Antibody Fv design against the Cyanovirin-N domain-containing protein of Alternaria sect. Alternaria

Target sequence: MKLHFAISCLAIATTTQAASYWCKCTGGSDVDIAGITYSCCSNGVSIPNKGTLTGQFFNKHKDCVVDAGSPLDVTSNSFANCCRGDPRAKLNGAQCNPN

Starting Fv, numbered sequentially along each chain: VH: QVQLQESGPGLVKPSETLSLTCAVSGYSISGDYVWGWIRQPPGKGLEWIGSINDSGRTKYNPSLKSRVTISVDTSKNQFSLKLSSVTAADTAVYYCAGEKLGEYSFDNWGQGTLVTVSS VL: QSVLTQPPSVSAAPGQKVTISCSGSSSFFFFFKVSWYQQLPGTAPKKLIYDNKPASSGIPDRFSGSKSGTSATLGITGLQTGDEADYYCGTVDFNPTFVFGGGTKLEIK

This is the structural model for those sequences.
């Protein structure tokens, strides 16, 4: 017997390719998150095979806006490596989201 | 109580390597502390040299980074400083100190040891 | 490079109050707490102030701190002769690296 075909308001989310990501360190105090996010944003994070990615820090949400020139997971992992790099903070990673 | 004690030679010849050890007692070096080295030339101010955590991750003063190695030995509850290619400008009292993780300040200080760089 | 500027010295009489300033570029005081250290003659530094308050219960409330923009201030009221010491501010810059101020000698007349 036939499968009921669900009505095709399957929004294939036309994922509009994000022009930028907002990135933020995770896993620590608000001060550590803000300060280390700012440092990683300003000094830049190393993107595999692409060199250093810097961004613009926005004080409203304490996050870093970077170009979406690499996949989200690559950018997020690179930012996370920077966040974990400081011996003085218990930061455990980063989160990047499409703008 | 966390207690820190510096040890090492008090006299080092120019161009050689200054080497100091800090023994930590009353607390495990693998605890919630980050371990640092600070120096003070006679009659002058304090200068942060660098810090290390128990997993061996370091951060160094950019002005010294090319000459500095800080290391940790968790089995001996010690951490160490090596400063290469010393000159008379490296004559100072050297302090080891601990900071609680995430505080960015130095709570516990050793008594300091004078290292003189002279021929 | 020292990028935290403190006055070289300040002086006051016993019982009075003083403030000691610590000024830096915009690379400081955004997100990291400021600490202050007291160094009595011939001794190791001691953390005096953290997050604008006495760092431990053994430090009297007459010691306090404040932070605004790119500047921090140590306040000492009810000055005593035993307060004669060098005072250093310290915080973290953008790299992030720890930086001490140049130090301020407090003289009690």
């Amino acid at each position: 017997m036939k499968l009921h075909f669900a009505i095709s308001c399957l929004a294939i989310a036309t994922t509009t390719q994000a022009a930028s990501y907002w990135c933020k360190c995770t896993g620590g105090s608000d001060v550590d998150i803000a300060g280390i996010t700012y440092s990683c944003c300003s000094n830049g994070v190393s993107i595999p095979n692409k060199g250093t990615l810097t961004g613009q820090f926005f004080n409203k949400h304490k996050d870093c806006v970077v170009d979406a020139g690499s996949p989200l997971d690559v950018t997020s992992n690179s930012f996370a490596n920077c966040c974990r790099g400081d011996p003085r903070a218990k930061l455990n990673g980063a989160q990047c989201n499409p703008n | 109580q966390v207690q820190l004690q510096e040890s090492g030679p008090g006299l080092v010849k120019p161009s050689e390597t200054l080497s100091l050890t800090c023994a930590v007692s009353g607390y495990s070096i693998s605890g919630d502390y980050v371990w640092g080295w600070i120096r003070q030339p006679p009659g002058k101010g304090l200068e942060w040299i660098g810090s290390i955590n128990d997993s061996g991750r370091t951060k160094y003063n950019p002005s010294l980074k090319s000459r500095v190695t800080i290391s940790v030995d968790t089995s001996k509850n010690q951490f160490s400083l090596k400063l290469s290619s010393v000159t008379a400008a490296d004559t100072a009292v050297y302090y080891c100190a601990g900071e609680k993780l995430g505080e960015y300040s130095f709570d516990n200080w050793g008594q300091g040891t004078l290292v003189t760089v002279s021929s | 490079q020292s990028v935290l500027t403190q006055p070289p010295s300040v002086s006051a009489a016993p019982g009075q109050k003083v403030t000691i300033s610590c000024s830096g570029s915009s690379s400081f005081f955004f997100f990291f707490k400021v600490s202050w250290y007291q160094q009595l003659p011939g001794t190791a530094p001691k953390k005096l102030i953290y997050d604008n308050k006495p760092a431990s219960s053994g430090i009297p409330d007459r010691f306090s701190g404040s932070k605004s923009g790119t500047s921090a201030t140590l306040g000492i009221t009810g000055l005593q002769t035993g307060d004669e010491a060098d005072y250093y501010c310290g915080t973290v810059d953008f790299n992030p690296t720890f930086v001490f101020g140049g130090g301020t000698k407090l003289e009690i007349k």

All structures and binding outcomes described here were computed, not measured.

1. The first round tested VH Val34Pro/Gly102Thr, and predicted binding worsened. VH Val34 in CDR-H1 had rested against target Pro87 and Arg88, while VH Gly102 in CDR-H3 had grazed target Asp32 and Arg88. The variant could not be placed reliably on the target, so its contacts were unknown. Proline may have distorted the backbone, or the branched threonine may have crowded the interface. The starting design was kept.

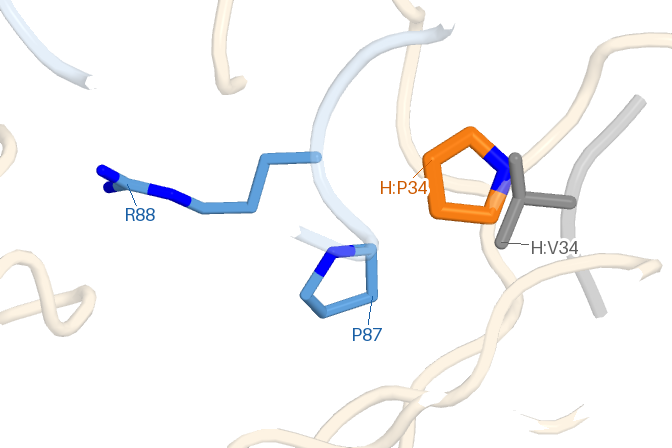
VH Val34Pro beside target Pro87 and Arg88, with the old side chain in gray, the new one in orange and target residues in blue. In every panel, a dashed line is a polar contact in that particular model; the text counts only contacts that most of the models share.

2. The VH Asp32Trp/Tyr104Leu mutations compromised predicted affinity. VH Asp32 in CDR-H1 had made no lasting contact, but VH Tyr104 in CDR-H3 had hydrogen-bonded to target Asp32 and lain against it and Arg88. Again, no dependable model of the complex emerged. A leucine side chain cannot supply that hydrogen bond, which offered one explanation, although the bulky tryptophan could also have been responsible. Neither mutation was kept.

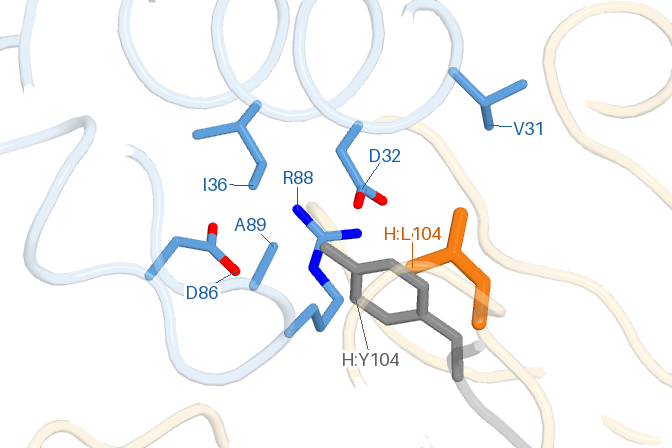
VH Tyr104Leu among target residues including Asp32, Ile36 and Arg88.

3. Adding VL Pro96Arg to the binder left expected binding about the same. VL Pro96 in CDR-L3 had made a backbone hydrogen bond to target Arg88. Arginine kept it, reached target Ile36, Ser39 and Asp86, and formed a salt bridge with Asp86, while VL Phe94 gained contact with target Asn43. The cost of desolvating and ordering a long, charged side chain may have cancelled these gains. The starting design remained the best design so far.

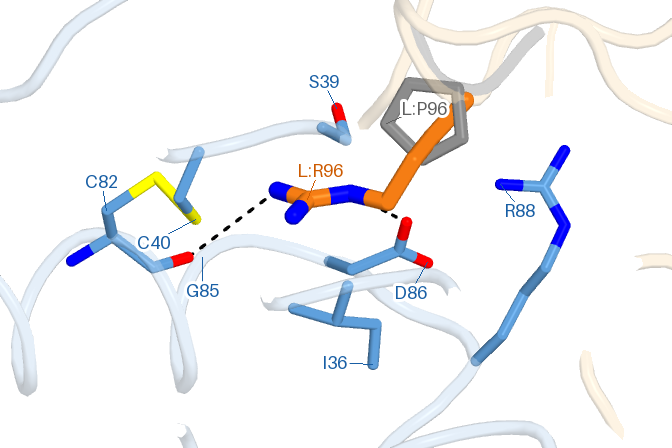
VL Pro96Arg with target Ile36, Ser39, Asp86 and Arg88.

4. VH Gly102Ser/Tyr104Trp, compared with the best design so far, was predicted to enhance affinity greatly. Where glycine had hardly reached the target, VH Ser102 hydrogen-bonded to target Asp32 and made a backbone-to-backbone hydrogen bond with Arg88. VH Trp104 preserved the hydrogen bond to target Asp32 and lay against Ile36, Asp86 and Arg88. VH Trp48, Ser51 and Lys59 also closed in on target Arg88. A small hydroxyl group plausibly suited the nearby carboxylate, and the larger ring may have added useful packing, but this round did not separate the two. Both mutations were carried forward.

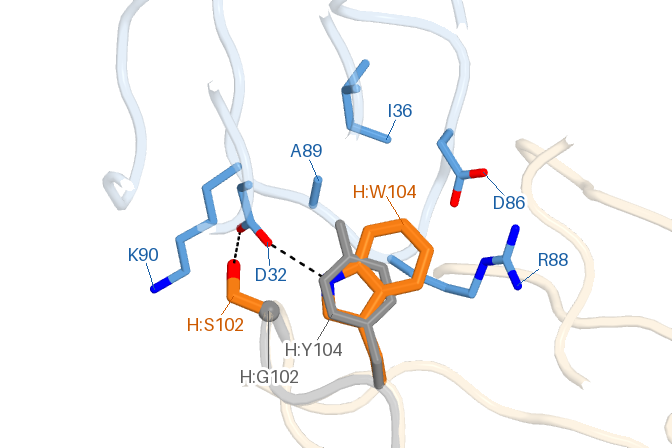
VH Gly102Ser/Tyr104Trp with target Asp32, Ile36, Asp86 and Arg88.

5. For VH Lys59Ile, predicted affinity went sharply down. VH Lys59 in CDR-H2 had touched target Pro87 and Arg88, whereas isoleucine reached only Arg88. VH Trp48 and Ser51 lost target Arg88, and VH Trp104 lost target Asp86, although VL Pro96 picked up target Ser39. In this background, the shorter, branched side chain appeared to unsettle the fit around the target loop. The mutation was dropped.

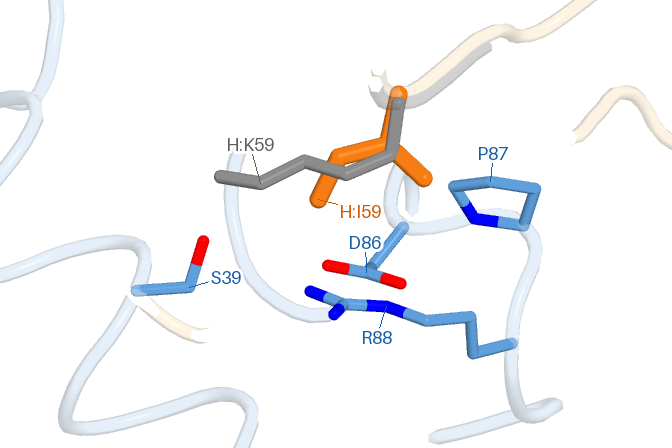
VH Lys59Ile with target Ser39, Asp86, Pro87 and Arg88, the earlier binder superimposed on the new pose.

6. The modelled grip of the VH Trp104Tyr/VL Pro96Leu variant on the target tightened. The restored VH Tyr104 hydrogen-bonded to target Asp32 and contacted Arg88, but gave up Ile36 and Asp86. VL Leu96 covered those target residues and Ser39 while keeping the backbone bond to Arg88. VL Asn95 exchanged a backbone hydrogen bond to target Ser39 for a hydrogen bond to Asn43, and VH Ser51 and Lys59 lost target Arg88. Leucine may have filled the patch reached by arginine in round 3 without the cost of burying a charge, though its effect was not isolated. Both mutations were adopted.

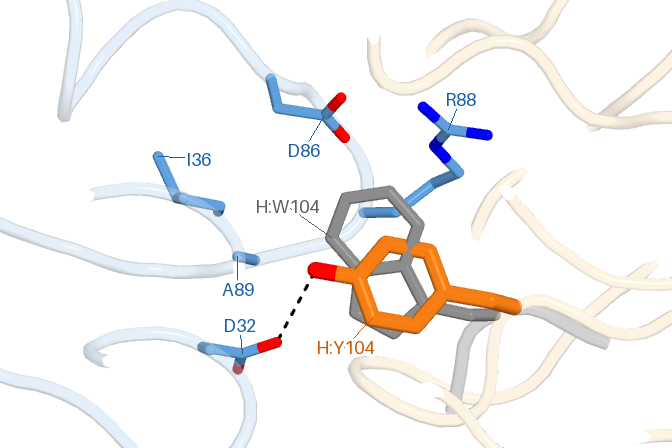
VH Trp104Tyr beside target Asp32, Ile36, Asp86 and Arg88.

7. This round examined VH Ser51Trp/Tyr104Phe, and computed binding worsened greatly. VH Ser51 had only brushed target Pro87 and Arg88, and tryptophan now pressed against Arg88. VH Phe104 retained the ring's packing but lacked the hydroxyl that had bonded to target Asp32. VH Ser102 also lost its bond to that aspartate, VL Leu96 its backbone bond to target Arg88, and VH Leu101 its contact with target Ala89. Depriving the carboxylate of these partners was probably costly, though crowding by tryptophan may have contributed. The pair was discarded.

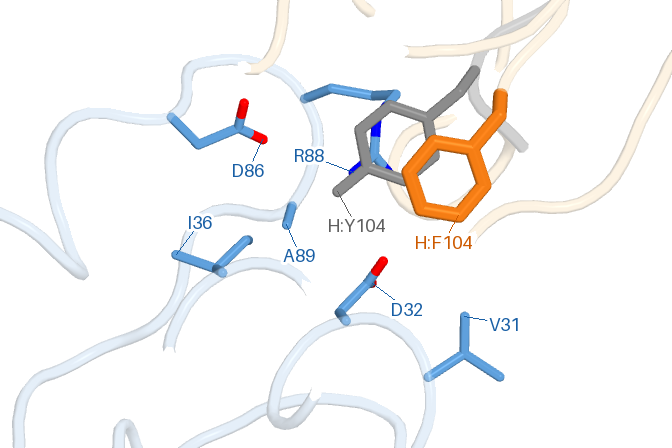
VH Tyr104Phe with target Val31, Asp32, Ile36 and Arg88.

8. The VH Asn53Leu mutation severely compromised predicted affinity. VH Asn53 in CDR-H2 had sat against target Pro87. Leucine kept that contact and added target Lys90, while VH Leu101 lost target Ala89. These small shifts did not explain so large a loss. Asparagine was retained.

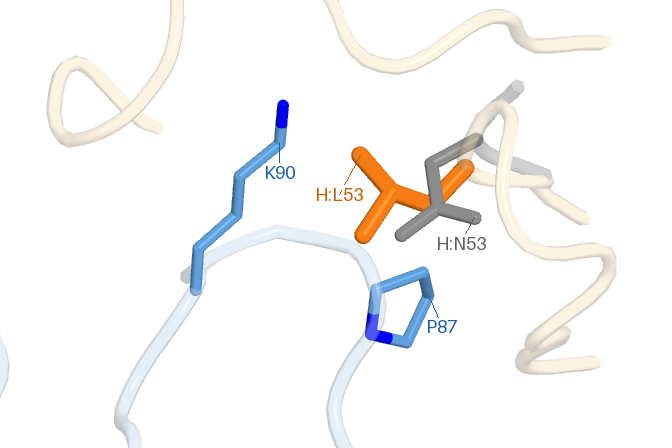
VH Asn53Leu beside target Pro87 and Lys90.

9. Adding VH Lys59Tyr/VL Phe30Tyr was expected to make binding much weaker. VH Lys59 had contacted target Pro87, and VL Phe30 in CDR-L1 had skimmed target Asn59. The variant gave no trustworthy bound structure, so the loss could not be traced to a contact or to either tyrosine. Neither was carried forward.

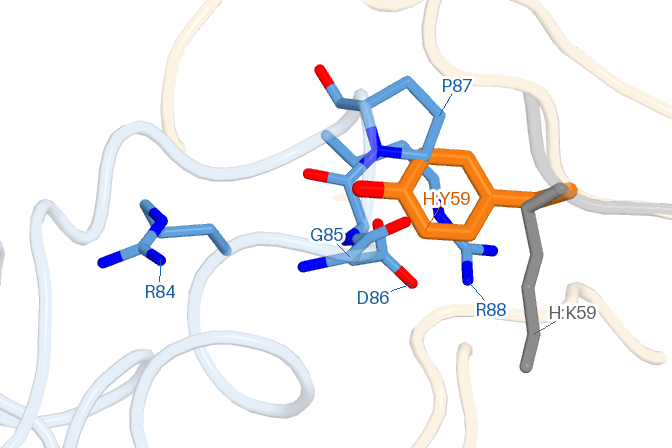
VH Lys59Tyr with target Arg84 through Arg88, the variant superimposed on the earlier design's pose.

10. VH Lys59Ile, now compared with the design from round 6, was predicted to leave affinity roughly unchanged. Here lysine touched only target Pro87, and isoleucine kept that contact while adding Arg88. In round 5, with VH Trp104 and VL Pro96 present, the same mutation had cost the Pro87 contact and neighbouring packing. Its effect therefore seemed to depend on how the surrounding residues held the target loop. VH Lys59 stayed.

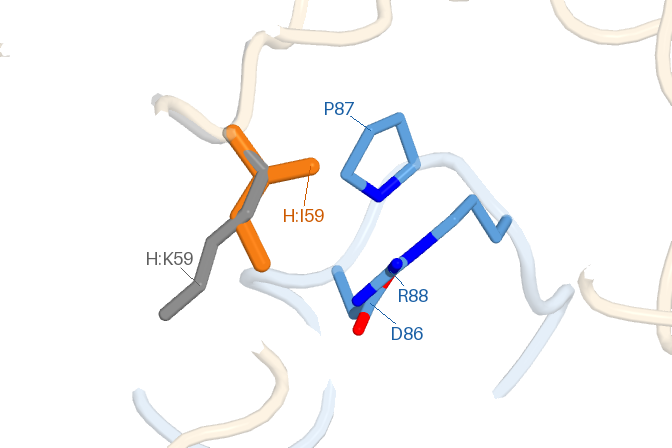
VH Lys59Ile beside target Asp86, Pro87 and Arg88.

11. For VH Ser102Gly/VL Leu96Met, computed affinity fell steeply. VH Gly102 lost the hydrogen bonds to target Asp32 and Arg88 and only grazed Ser29, Val31 and Asp32. VL Met96 kept its backbone bond and its contact with target Asp86, but traded Ile36 and Ser39 for Gly35 and Arg88. New hydrogen bonds ran from the backbone of VH Ser30 and Gly31 to target Lys90, and from VH Arg57 to target Ala89, while other VH packing along that loop was lost. The pattern suggested a shifted, poorer fit to which either mutation could have contributed. Both were rejected.

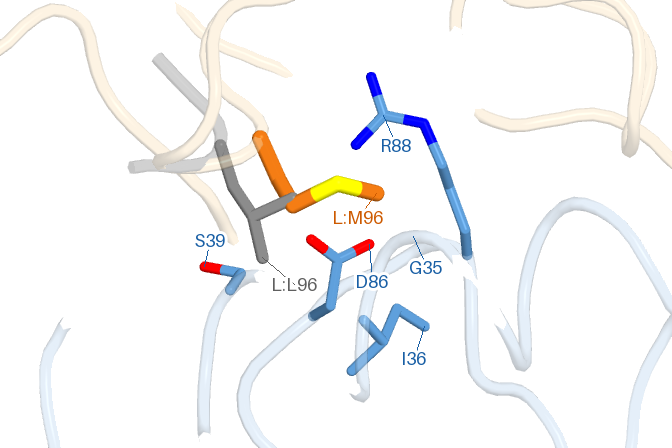
VL Leu96Met with target Gly35, Ile36, Ser39, Asp86 and Arg88.

12. The predicted grip of the VL Lys33Pro variant tightened. VL Lys33 in CDR-L1 had no persistent target contact, and proline made only a glancing one with target Val31. Elsewhere, VH Tyr104 gained packing against target Val31, and VL Val92 against target Arg88. The benefit was thus probably indirect: proline may have stiffened the loop, or removing a positive charge may have eased the approach of target Arg88. This variant became the best design so far.

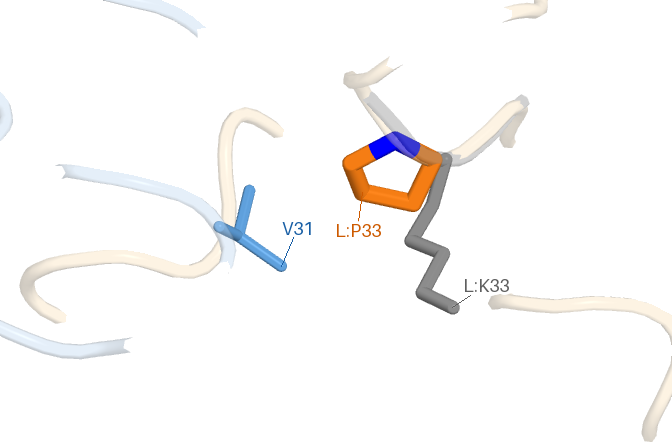
VL Lys33Pro beside target Val31.

13. The next round concerned VH Thr58Val/VL Leu96Glu, and modelled binding worsened markedly. At VH position 58 in CDR-H2, both side chains stayed at the fringe of target Gly85 and Pro87. VL Glu96 gained a hydrogen bond to target Ser39, but lost Ile36 and put a negative charge near Asp86. VL Phe94 lost its packing against target Asn43, VL Asn95 its hydrogen bond there, and VH Arg57 its contact with target Asp86. Charge repulsion was the likeliest cause, although it was not tested alone. Neither mutation was kept.

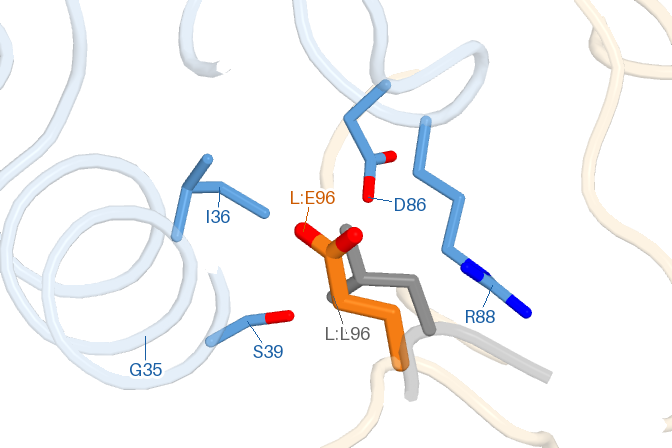
VL Leu96Glu with target Ile36, Ser39, Asp86 and Arg88.

14. The VL Phe32Tyr/Leu96Val mutations strongly compromised expected affinity. VL Phe32 in CDR-L1 had lain against Val31 and Gly35 of the target helix, whereas tyrosine only brushed Gly35 and Ile36. VL Val96 kept the backbone bond to target Arg88 but no longer reached Ile36, Ser39 or Asp86. VH Glu99 gained a salt bridge with target Arg88, while VH Ser102 lost its backbone bond there. Valine was probably too short, and the added hydroxyl may have suited the nonpolar helix surface poorly. The pair was set aside.

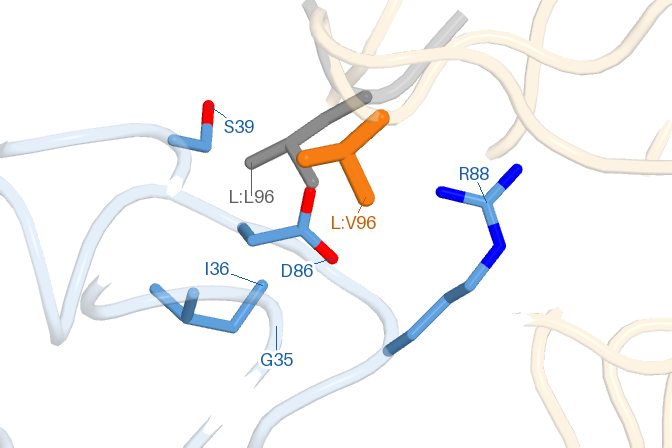
VL Leu96Val with target Ile36, Ser39, Asp86 and Arg88.

15. Adding VL Phe31Val/Phe94Trp was predicted to make binding far weaker. VL Phe31 in CDR-L1 had spanned target Ala34, Gly35, Tyr38 and Phe57, and valine lost the aromatic partners. VL Trp94 in CDR-L3 added target Ser42 but lost the backbone hydrogen bond to Asn43. As in round 14, VH Glu99 gained a salt bridge to target Arg88 while VH Ser102 lost its backbone bond. Reduced aromatic packing was a plausible cause, though the larger ring at VL position 94 may also have mattered. Neither mutation was adopted.

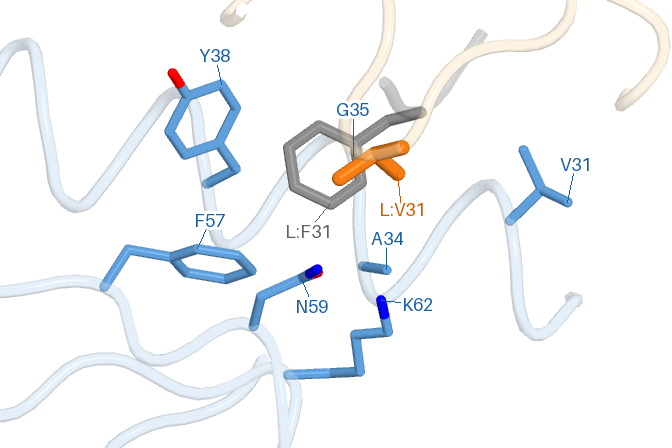
VL Phe31Val with target Ala34, Gly35, Tyr38 and Phe57.

The best design overall came from round 12. It carried VH Gly102Ser and VL Lys33Pro/Pro96Leu, and was predicted to bind far better than the starting Fv.

Final sequence: VH: QVQLQESGPGLVKPSETLSLTCAVSGYSISGDYVWGWIRQPPGKGLEWIGSINDSGRTKYNPSLKSRVTISVDTSKNQFSLKLSSVTAADTAVYYCAGEKLSEYSFDNWGQGTLVTVSS VL: QSVLTQPPSVSAAPGQKVTISCSGSSSFFFFFPVSWYQQLPGTAPKKLIYDNKPASSGIPDRFSGSKSGTSATLGITGLQTGDEADYYCGTVDFNLTFVFGGGTKLEIK

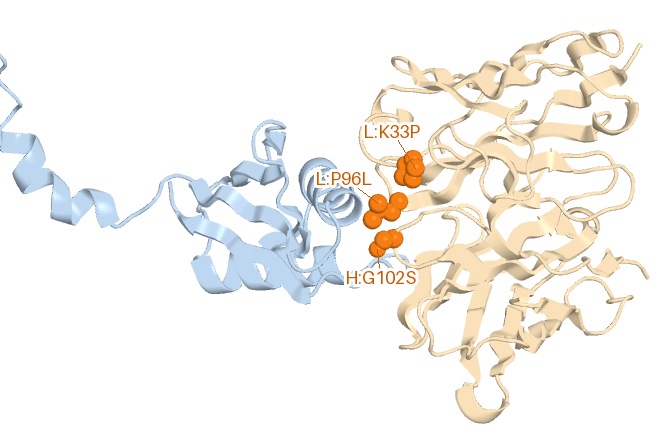
The final complex, with the target in pale blue, the binder in pale orange and the side chains that differ from the start as orange spheres.

The predictions favored a binder that held both the target loop around Pro87 and Arg88 and the helical surface from Val31 to Asn43. Target Asp32 was best served by hydrogen-bond donors: a small serine at VH position 102 and a donor-bearing aromatic at VH position 104. Leucine at VL position 96 covered target Ile36, Ser39 and Asp86, and proline at VL position 33 was the only improvement isolated as a single mutation. Aromatic VL Phe31, Phe32 and Phe94 lined the helical surface, while VH Val34, Arg57, Lys59 and Leu101 surrounded the loop. In the final model, VH Asn53 hydrogen-bonded to the backbone of target Pro87, suggesting a need for a small polar residue there, and VH Asp54 paired with target Lys90.

The predictions disfavored leucine at VH position 53 and, in one background, isoleucine at VH position 59. Paired mutations argued, less directly, against removing the donors to target Asp32, shrinking VL Phe31, or placing glutamate, valine or methionine at VL position 96. Extra salt bridges did not coincide with better predicted binding; the favored designs combined close packing with hydrogen bonds to target Asp32 and Arg88.